# Changing a minibinder against a Helicobacter LRAT domain-containing protein

A tryptophan on a loop was the landmark of this site on the target, an LRAT domain-containing protein from Helicobacter. The binder was a helical protein of 78 residues. All structures and outcomes here came from computer prediction, and none was measured at the bench.

Target sequence: MAKITSLKGLAKPGSVVYCKIGFLSLAEHSGIYIGNNLIVEVTNRDGKAWIRCAYPRHFLTRLEDERKGNLKEGGKIYITCGKDGNSLGLEKVAQRAKTAVESPRSRAKGNDYAWFPIDDSELNCHKFSAGCLLGNFKNNCGRFDQLEEAIRKTYGEFEWRYVEIG

Starting binder: QETFEEHESKLQAAAQEAREAGHPDLADLALYLVRRARRAGEEDPGNAEGAVKMARYLLNAVLQVDSQDDIMDWIMSQ

Predicted structure:
Amino acid sequence: MAKITSLKGLAKPGSVVYCKIGFLSLAEHSGIYIGNNLIVEVTNRDGKAWIRCAYPRHFLTRLEDERKGNLKEGGKIYITCGKDGNSLGLEKVAQRAKTAVESPRSRAKGNDYAWFPIDDSELNCHKFSAGCLLGNFKNNCGRFDQLEEAIRKTYGEFEWRYVEIG
Amino acid sequence: QETFEEHESKLQAAAQEAREAGHPDLADLALYLVRRARRAGEEDPGNAEGAVKMARYLLNAVLQVDSQDDIMDWIMSQ
């Protein structure tokens, strides 16, 4: 598969994207593609949830490594697609993500980051991505499998397809 | 030196005990991750040692009733 530097024309705005992170690629990190090669994501900033826009290489890179200037050269980004292989996405989902990152009172302000949020005061990437899909940021979709259910509710049956960034 | 299968077998028993002790989310996470680690080792022989390390860590984490966040932090620190 040819390596690319942009998601333009490959991911539809409102699509959920993810990459594999951590030891043996055992963890998932998700976000919402909003067009113009930008992903809205939640990352852990010193224990607080930070909602931000990221280019694909920043999305692939842990915040700690980014702060040291150690940006990943590339990696696989998985995109929500239909059975025909075309990206799924709705503009309203992209708009919810844009509004969240642009708001002076974004949900990330005051929210703690947690891998497994237990109440409305905690946030992670999956709960945020599901919030954009469902229109409800006070959801309980903090696990990847719960995010996948939110995708099915919004877009129906889907499959993950990846592109190689690099 | 214990194999992946020996750690996994012990983990299944420990997870059942954790579930009965009121920690079903910890048990579920540990069993999920060990299945993923098994697949990683099966897909690439270079992952075999890492898969054993993951299984051993998960067994200890469940026996010590570590938090789910502690497990994920460990994964990210490796």

That tryptophan, W115, and its neighbour F116 formed one hydrophobic patch on the target, while F23, L24 and L26 formed another. The binder's fourth helix spanned both, its third lay against the F23 patch, and its second reached target L26, E28 and F116. Each variant was made from the best design at the time, called the current lead.

## N to H at position 47, I to F at position 75

With N to H at position 47 and I to F at position 75, the binder ended up with far worse predicted binding than the starting design. In helix 3, H47 rested on target L24 as the asparagine had. In helix 4, F75 kept the isoleucine's contacts with target G22 and F23 and also reached L26 and A27. However, binder M54 lost its packing against L26, and R36 lost its hydrogen bond to the target's S25 backbone. The larger ring may have crowded its neighbours, although the changes were not tested separately.

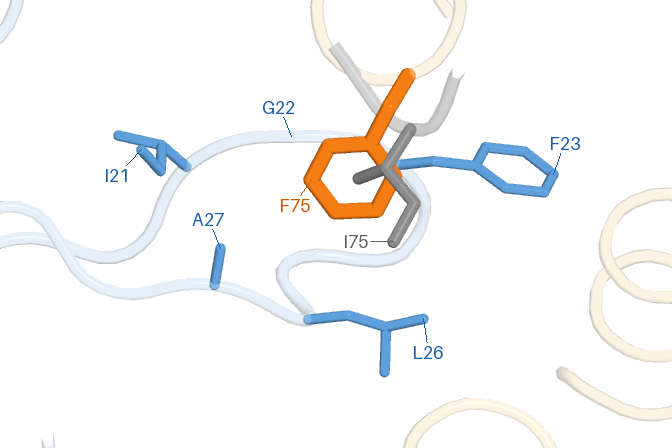
I to F at position 75, with the old side chain in gray, the new one in orange, and target residues including F23, L26 and A27 in blue. Throughout, dashed lines are the polar contacts of just the one model drawn; a bond that most other predictions lack is treated as absent in the text.

## L to R at position 33

For L to R at position 33, modelled binding deteriorated sharply relative to the current lead. The leucine, in helix 2, had only grazed target L26, yet with arginine the binder could not be placed reliably. A long, charged side chain was perhaps hard to accommodate beside that hydrophobic residue.

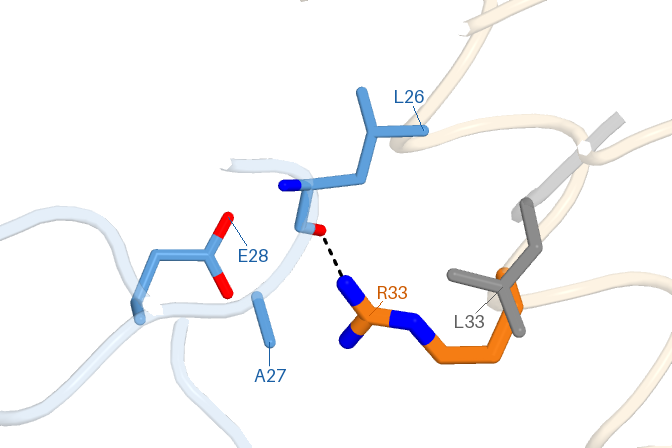
L to R at position 33, near target L26, A27 and E28.

## E to Q at position 6, R to K at position 36

According to the prediction, the variant with E to Q at position 6 and R to K at position 36 bound better than the current lead. Position 6, in helix 1, had no stable contact with the target in either form. In helix 2, K36 preserved the arginine's salt bridge to target E28, its packing against L26 and its hydrogen bond to the L26 backbone, but gave up the bond to S25. These contacts did not explain the gain or show which change produced it. Both were carried forward into the new lead.

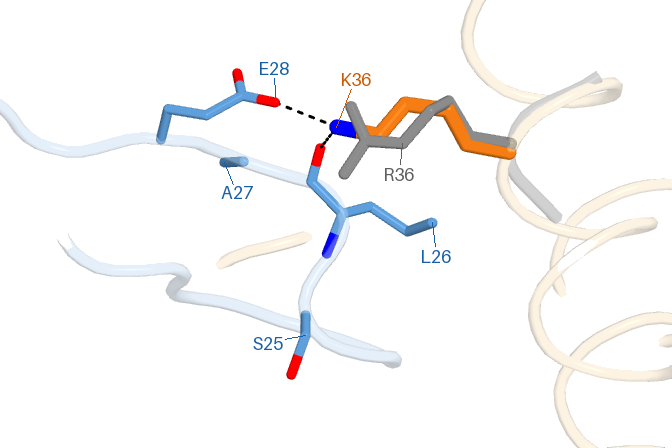
R to K at position 36, beside target S25, L26 and E28.

## V to G at position 65

The variant with V to G at position 65 was expected to bind about as tightly as the current lead. Neither residue engaged the target steadily from this binder loop, which probably explains why removing the side chain mattered little. Valine was retained.

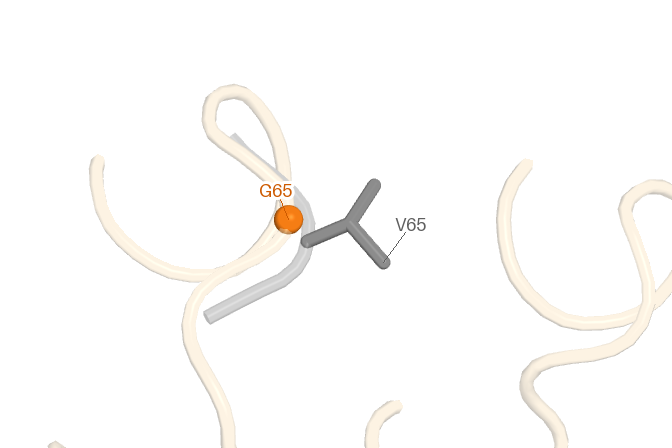
V to G at position 65, with no target residue near enough to draw.

## L to A at position 33, D to E at position 73

As for L to A at position 33 with D to E at position 73, the binder ended up binding worse in the prediction. A33 brushed target L26, as the leucine had. In helix 4, E73 kept the hydrogen bond to target W115 and added a salt bridge to R62. An exposed salt bridge often contributes little because water competes for both charges, and alanine may have weakened the binder's own packing. Either change could have been responsible.

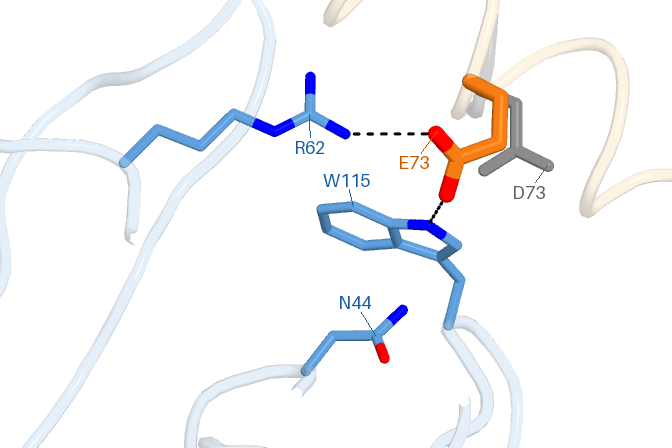
D to E at position 73, with target N44, R62 and W115.

## K to D at position 36

With K to D at position 36, computed binding fell far below that of the current lead. The lysine's contacts with target L26 and E28 disappeared, aspartate found no lasting partner, and the binder sat differently on the target. A short acidic side chain would plausibly repel E28 while offering little hydrocarbon surface to L26.

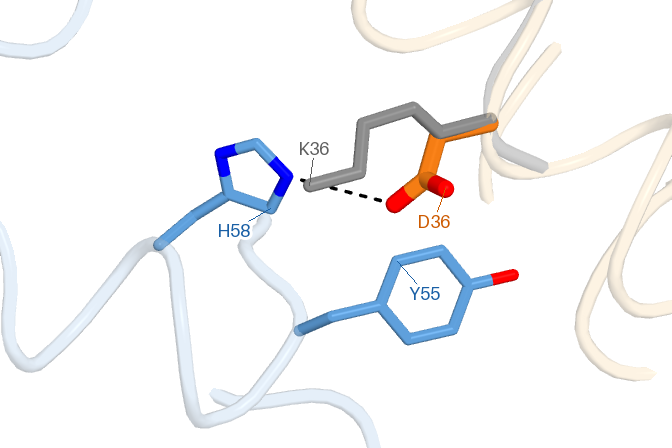
K to D at position 36, with the old binder laid onto the new pose near target Y55 and H58.

## L to Y at position 33

The prediction had the variant with L to Y at position 33 binding much like the current lead. Tyrosine turned a glancing contact with target L26 into real packing. Meanwhile, binder D73 lost its hydrogen bond to target W115, and I75 stopped packing against target F23. The gain and losses may have cancelled, and leucine stayed.

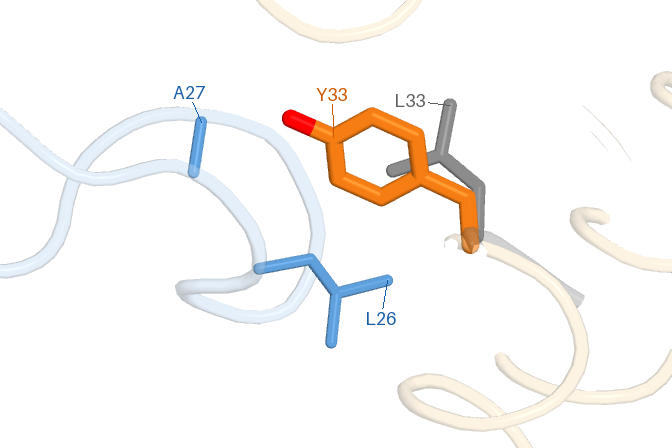
L to Y at position 33, beside target L26 and A27.

## A to L at position 51

The variant with A to L at position 51 was expected to bind more weakly than the current lead. From helix 3, both side chains merely skimmed target L24. The added bulk bought no further packing, and the contacts left the decline unexplained.

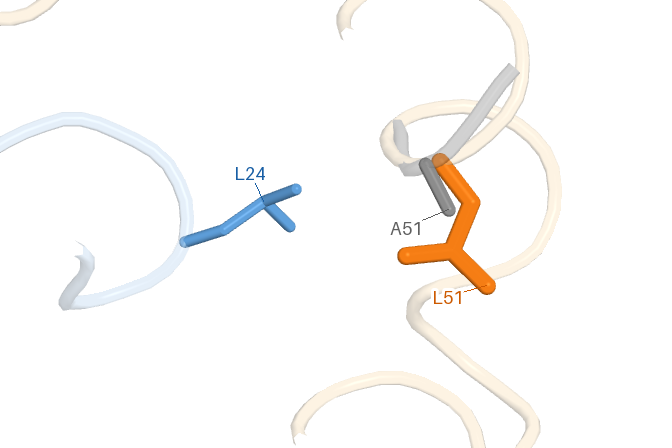
A to L at position 51, near target L24.

## Q to H at position 68

After Q to H at position 68, the binder ended up with worse predicted binding. Both residues lay against target F116 from helix 4, so no lost contact accounted for the result. Flexible glutamine may simply have fitted against the aromatic ring better than the more rigid histidine.

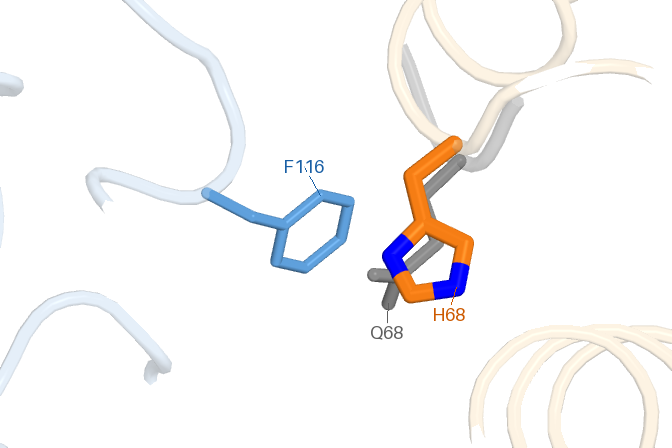
Q to H at position 68, beside target F116.

## A to G at position 40

For A to G at position 40, modelled binding declined relative to the current lead. Alanine's light touch on target L24 vanished with its methyl group. Glycine also tends to destabilize helices, so the cost may have come partly from loosening helix 2.

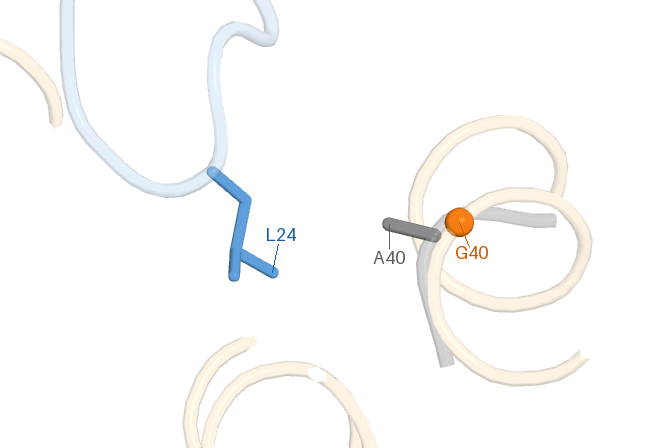
A to G at position 40, near target L24.

## Q to W at position 68, D to F at position 69

According to the prediction, the variant with Q to W at position 68 and D to F at position 69 bound far worse than the current lead. W68 still leaned on target F116. Binder D69, which had packed against target W115 and bonded to its backbone in the starting design, only brushed A114, W115 and F116 in the current lead. F69 made similarly faint contact with target F116 and I118. The new rings thus found no additional packing partners despite facing an aromatic patch, though their separate effects were unknown.

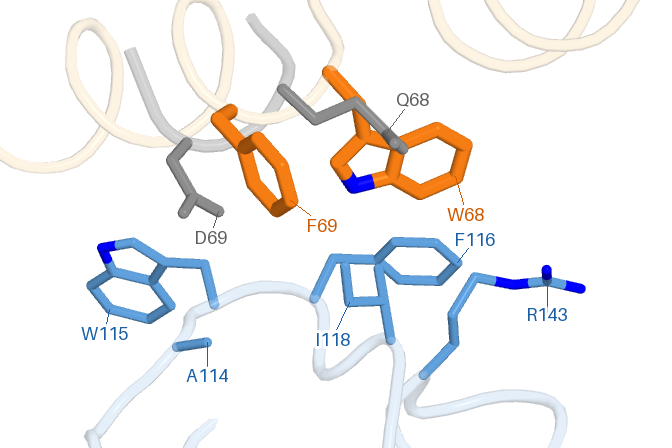
Q to W at position 68 and D to F at position 69, with target residues including W115, F116 and I118.

## A to G at position 37, M to F at position 72

The variant with A to G at position 37 and M to F at position 72 was expected to bind much more weakly than the current lead. Position 37 lost its slight contact with target L24 but still grazed L26. F72 kept the methionine's packing against target W115 and F116 and added A27. Elsewhere, binder D69 regained its bond to the W115 backbone, while K53 stopped packing against target F23, and I75 against target G22. The rigid ring may have shifted helix 4, or glycine may have weakened helix 2.

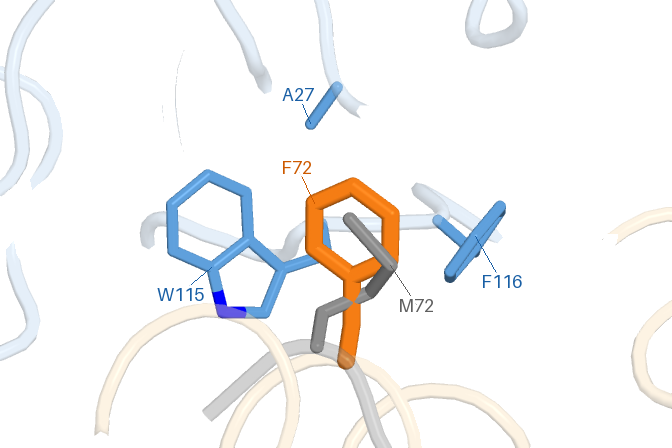
M to F at position 72, among target A27, W115 and F116.

## K to I at position 36, A to G at position 37

With K to I at position 36 and A to G at position 37, the binder ended up far worse in predicted binding. K36 had engaged target L26 and E28, and A37 had lightly touched L24 and L26, but the variant had no dependable placement to compare. Isoleucine cannot form a salt bridge and glycine favors helices less than alanine, so both could have contributed.

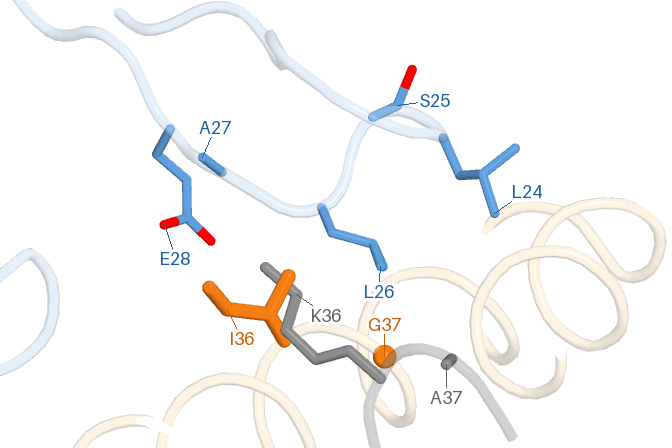
K to I at position 36 and A to G at position 37, alongside target L24 through E28.

## I to V at position 75

For I to V at position 75, computed binding deteriorated relative to the current lead. Valine preserved the contact with target G22 and the hydrogen bond between the binder's backbone and that of target F23, but no longer packed against F23. Isoleucine's extra carbon apparently supplied useful reach.

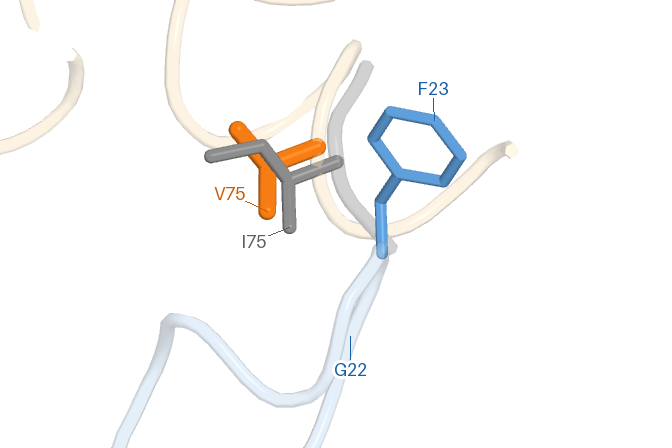
I to V at position 75, beside target G22 and F23.

## D to E at position 69

The prediction had the variant with D to E at position 69 binding better than the current lead. Where aspartate had hardly reached the target loop, glutamate packed against A114 and W115 and formed hydrogen bonds to the backbone of W115 and F116. The charge was the same, so the extra methylene probably helped by bringing the carboxylate within range of the backbone NH groups. This variant became the current lead.

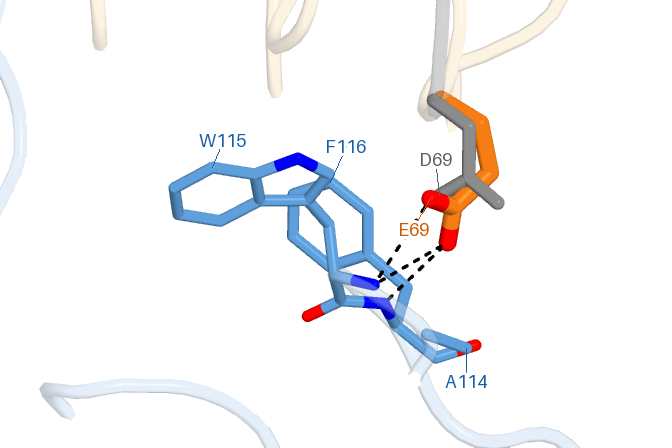
D to E at position 69, beside target A114, W115 and F116.

## D to N at position 73

The variant with D to N at position 73 was expected to bind about as tightly as the current lead. Asparagine maintained the hydrogen bond to target W115, suggesting that a suitable polar group mattered more here than negative charge. The change was not kept.

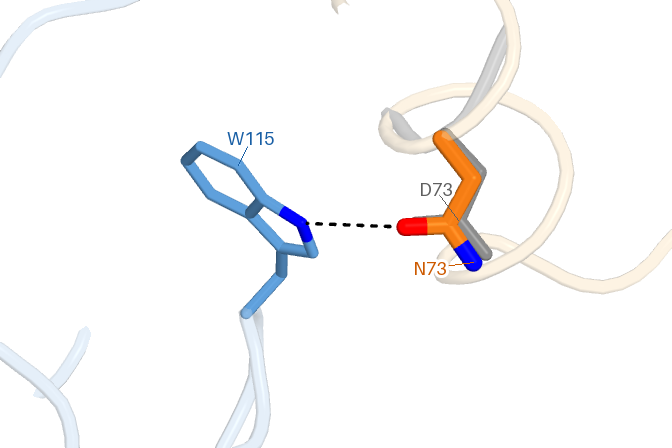
D to N at position 73, next to target W115.

## A to K at position 37, Q to N at position 78

As for A to K at position 37 with Q to N at position 78, predicted binding ended up far worse. A37 had sat at the edge of target L24 and L26, and the terminal Q78 had rested on target F23. The variant's position on the target was too uncertain to read contacts from. Lysine may have been too large and polar beside the leucines, though shortening residue 78 could also have hurt.

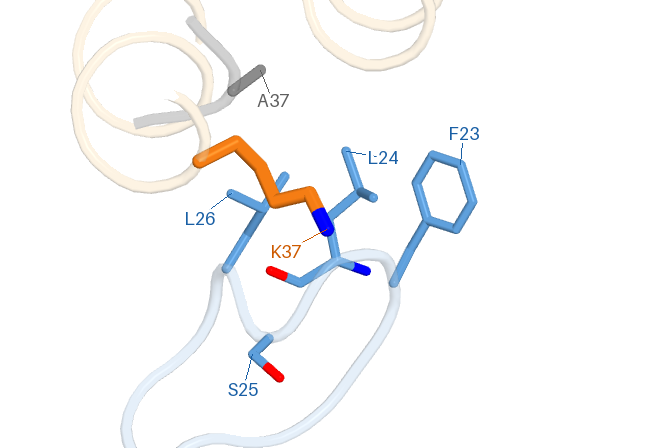
A to K at position 37, with the variant laid onto the earlier design's pose near target F23 through L26.

## K to L at position 36, G to S at position 50

With K to L at position 36 and G to S at position 50, modelled binding weakened relative to the current lead. L36 still packed against target L26 but lost the hydrogen bond to its backbone and the salt bridge to E28. In helix 3, S50 settled against target F23 and L24, which glycine had scarcely touched. The lost polar contacts may have outweighed that packing, but neither change was tried alone.

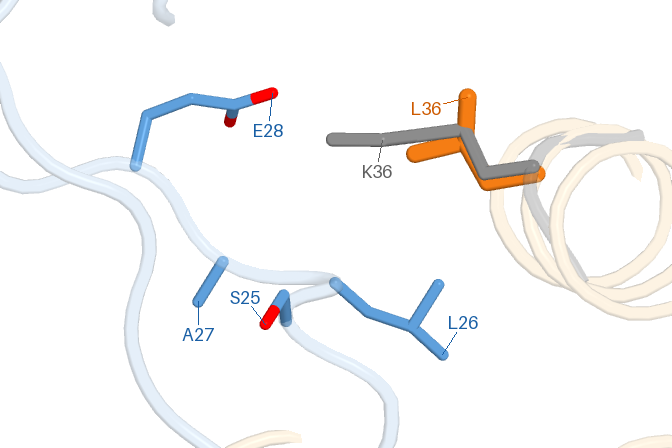
K to L at position 36, beside target S25, L26 and E28.

## The final design

The best design carried E to Q at position 6, R to K at position 36 and D to E at position 69. It was predicted to bind better than the starting design, with a confidently modelled interface.

Final binder: QETFEQHESKLQAAAQEAREAGHPDLADLALYLVRKARRAGEEDPGNAEGAVKMARYLLNAVLQVDSQEDIMDWIMSQ

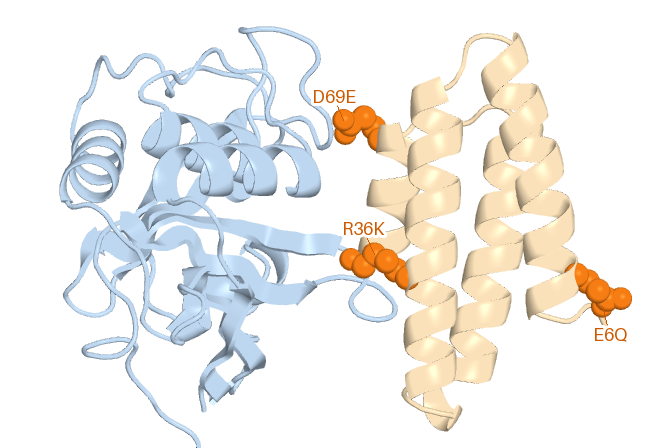
The final complex, with the target in pale blue, the binder in pale orange, and the side chains that differ from the start as orange spheres.

## What this target wanted from a binder

The predictions favored a binder that covered both hydrophobic patches. Binder L29, Q68, M72 and M76 packed around target W115 and F116, while binder N47, K53, M54, W74, I75 and Q78 covered the F23 loop. Fit mattered: glutamine did better than histidine at position 68, and isoleucine better than valine at position 75.

They also favored polar groups with suitable charge and reach: a positive side chain at position 36 for target E28 and the L26 backbone, glutamate at position 69 for the backbone of target W115 and F116, and either aspartate or asparagine at position 73 for W115.

The changes to avoid, by these predictions, were an acid at position 36, arginine at 33, glycine at 40 and leucine at 51. Variants with a hydrophobic residue at 36, a replacement for A37, or new aromatic rings at 69, 72 or 75 also fared poorly, although each carried a second change that could have shared the blame.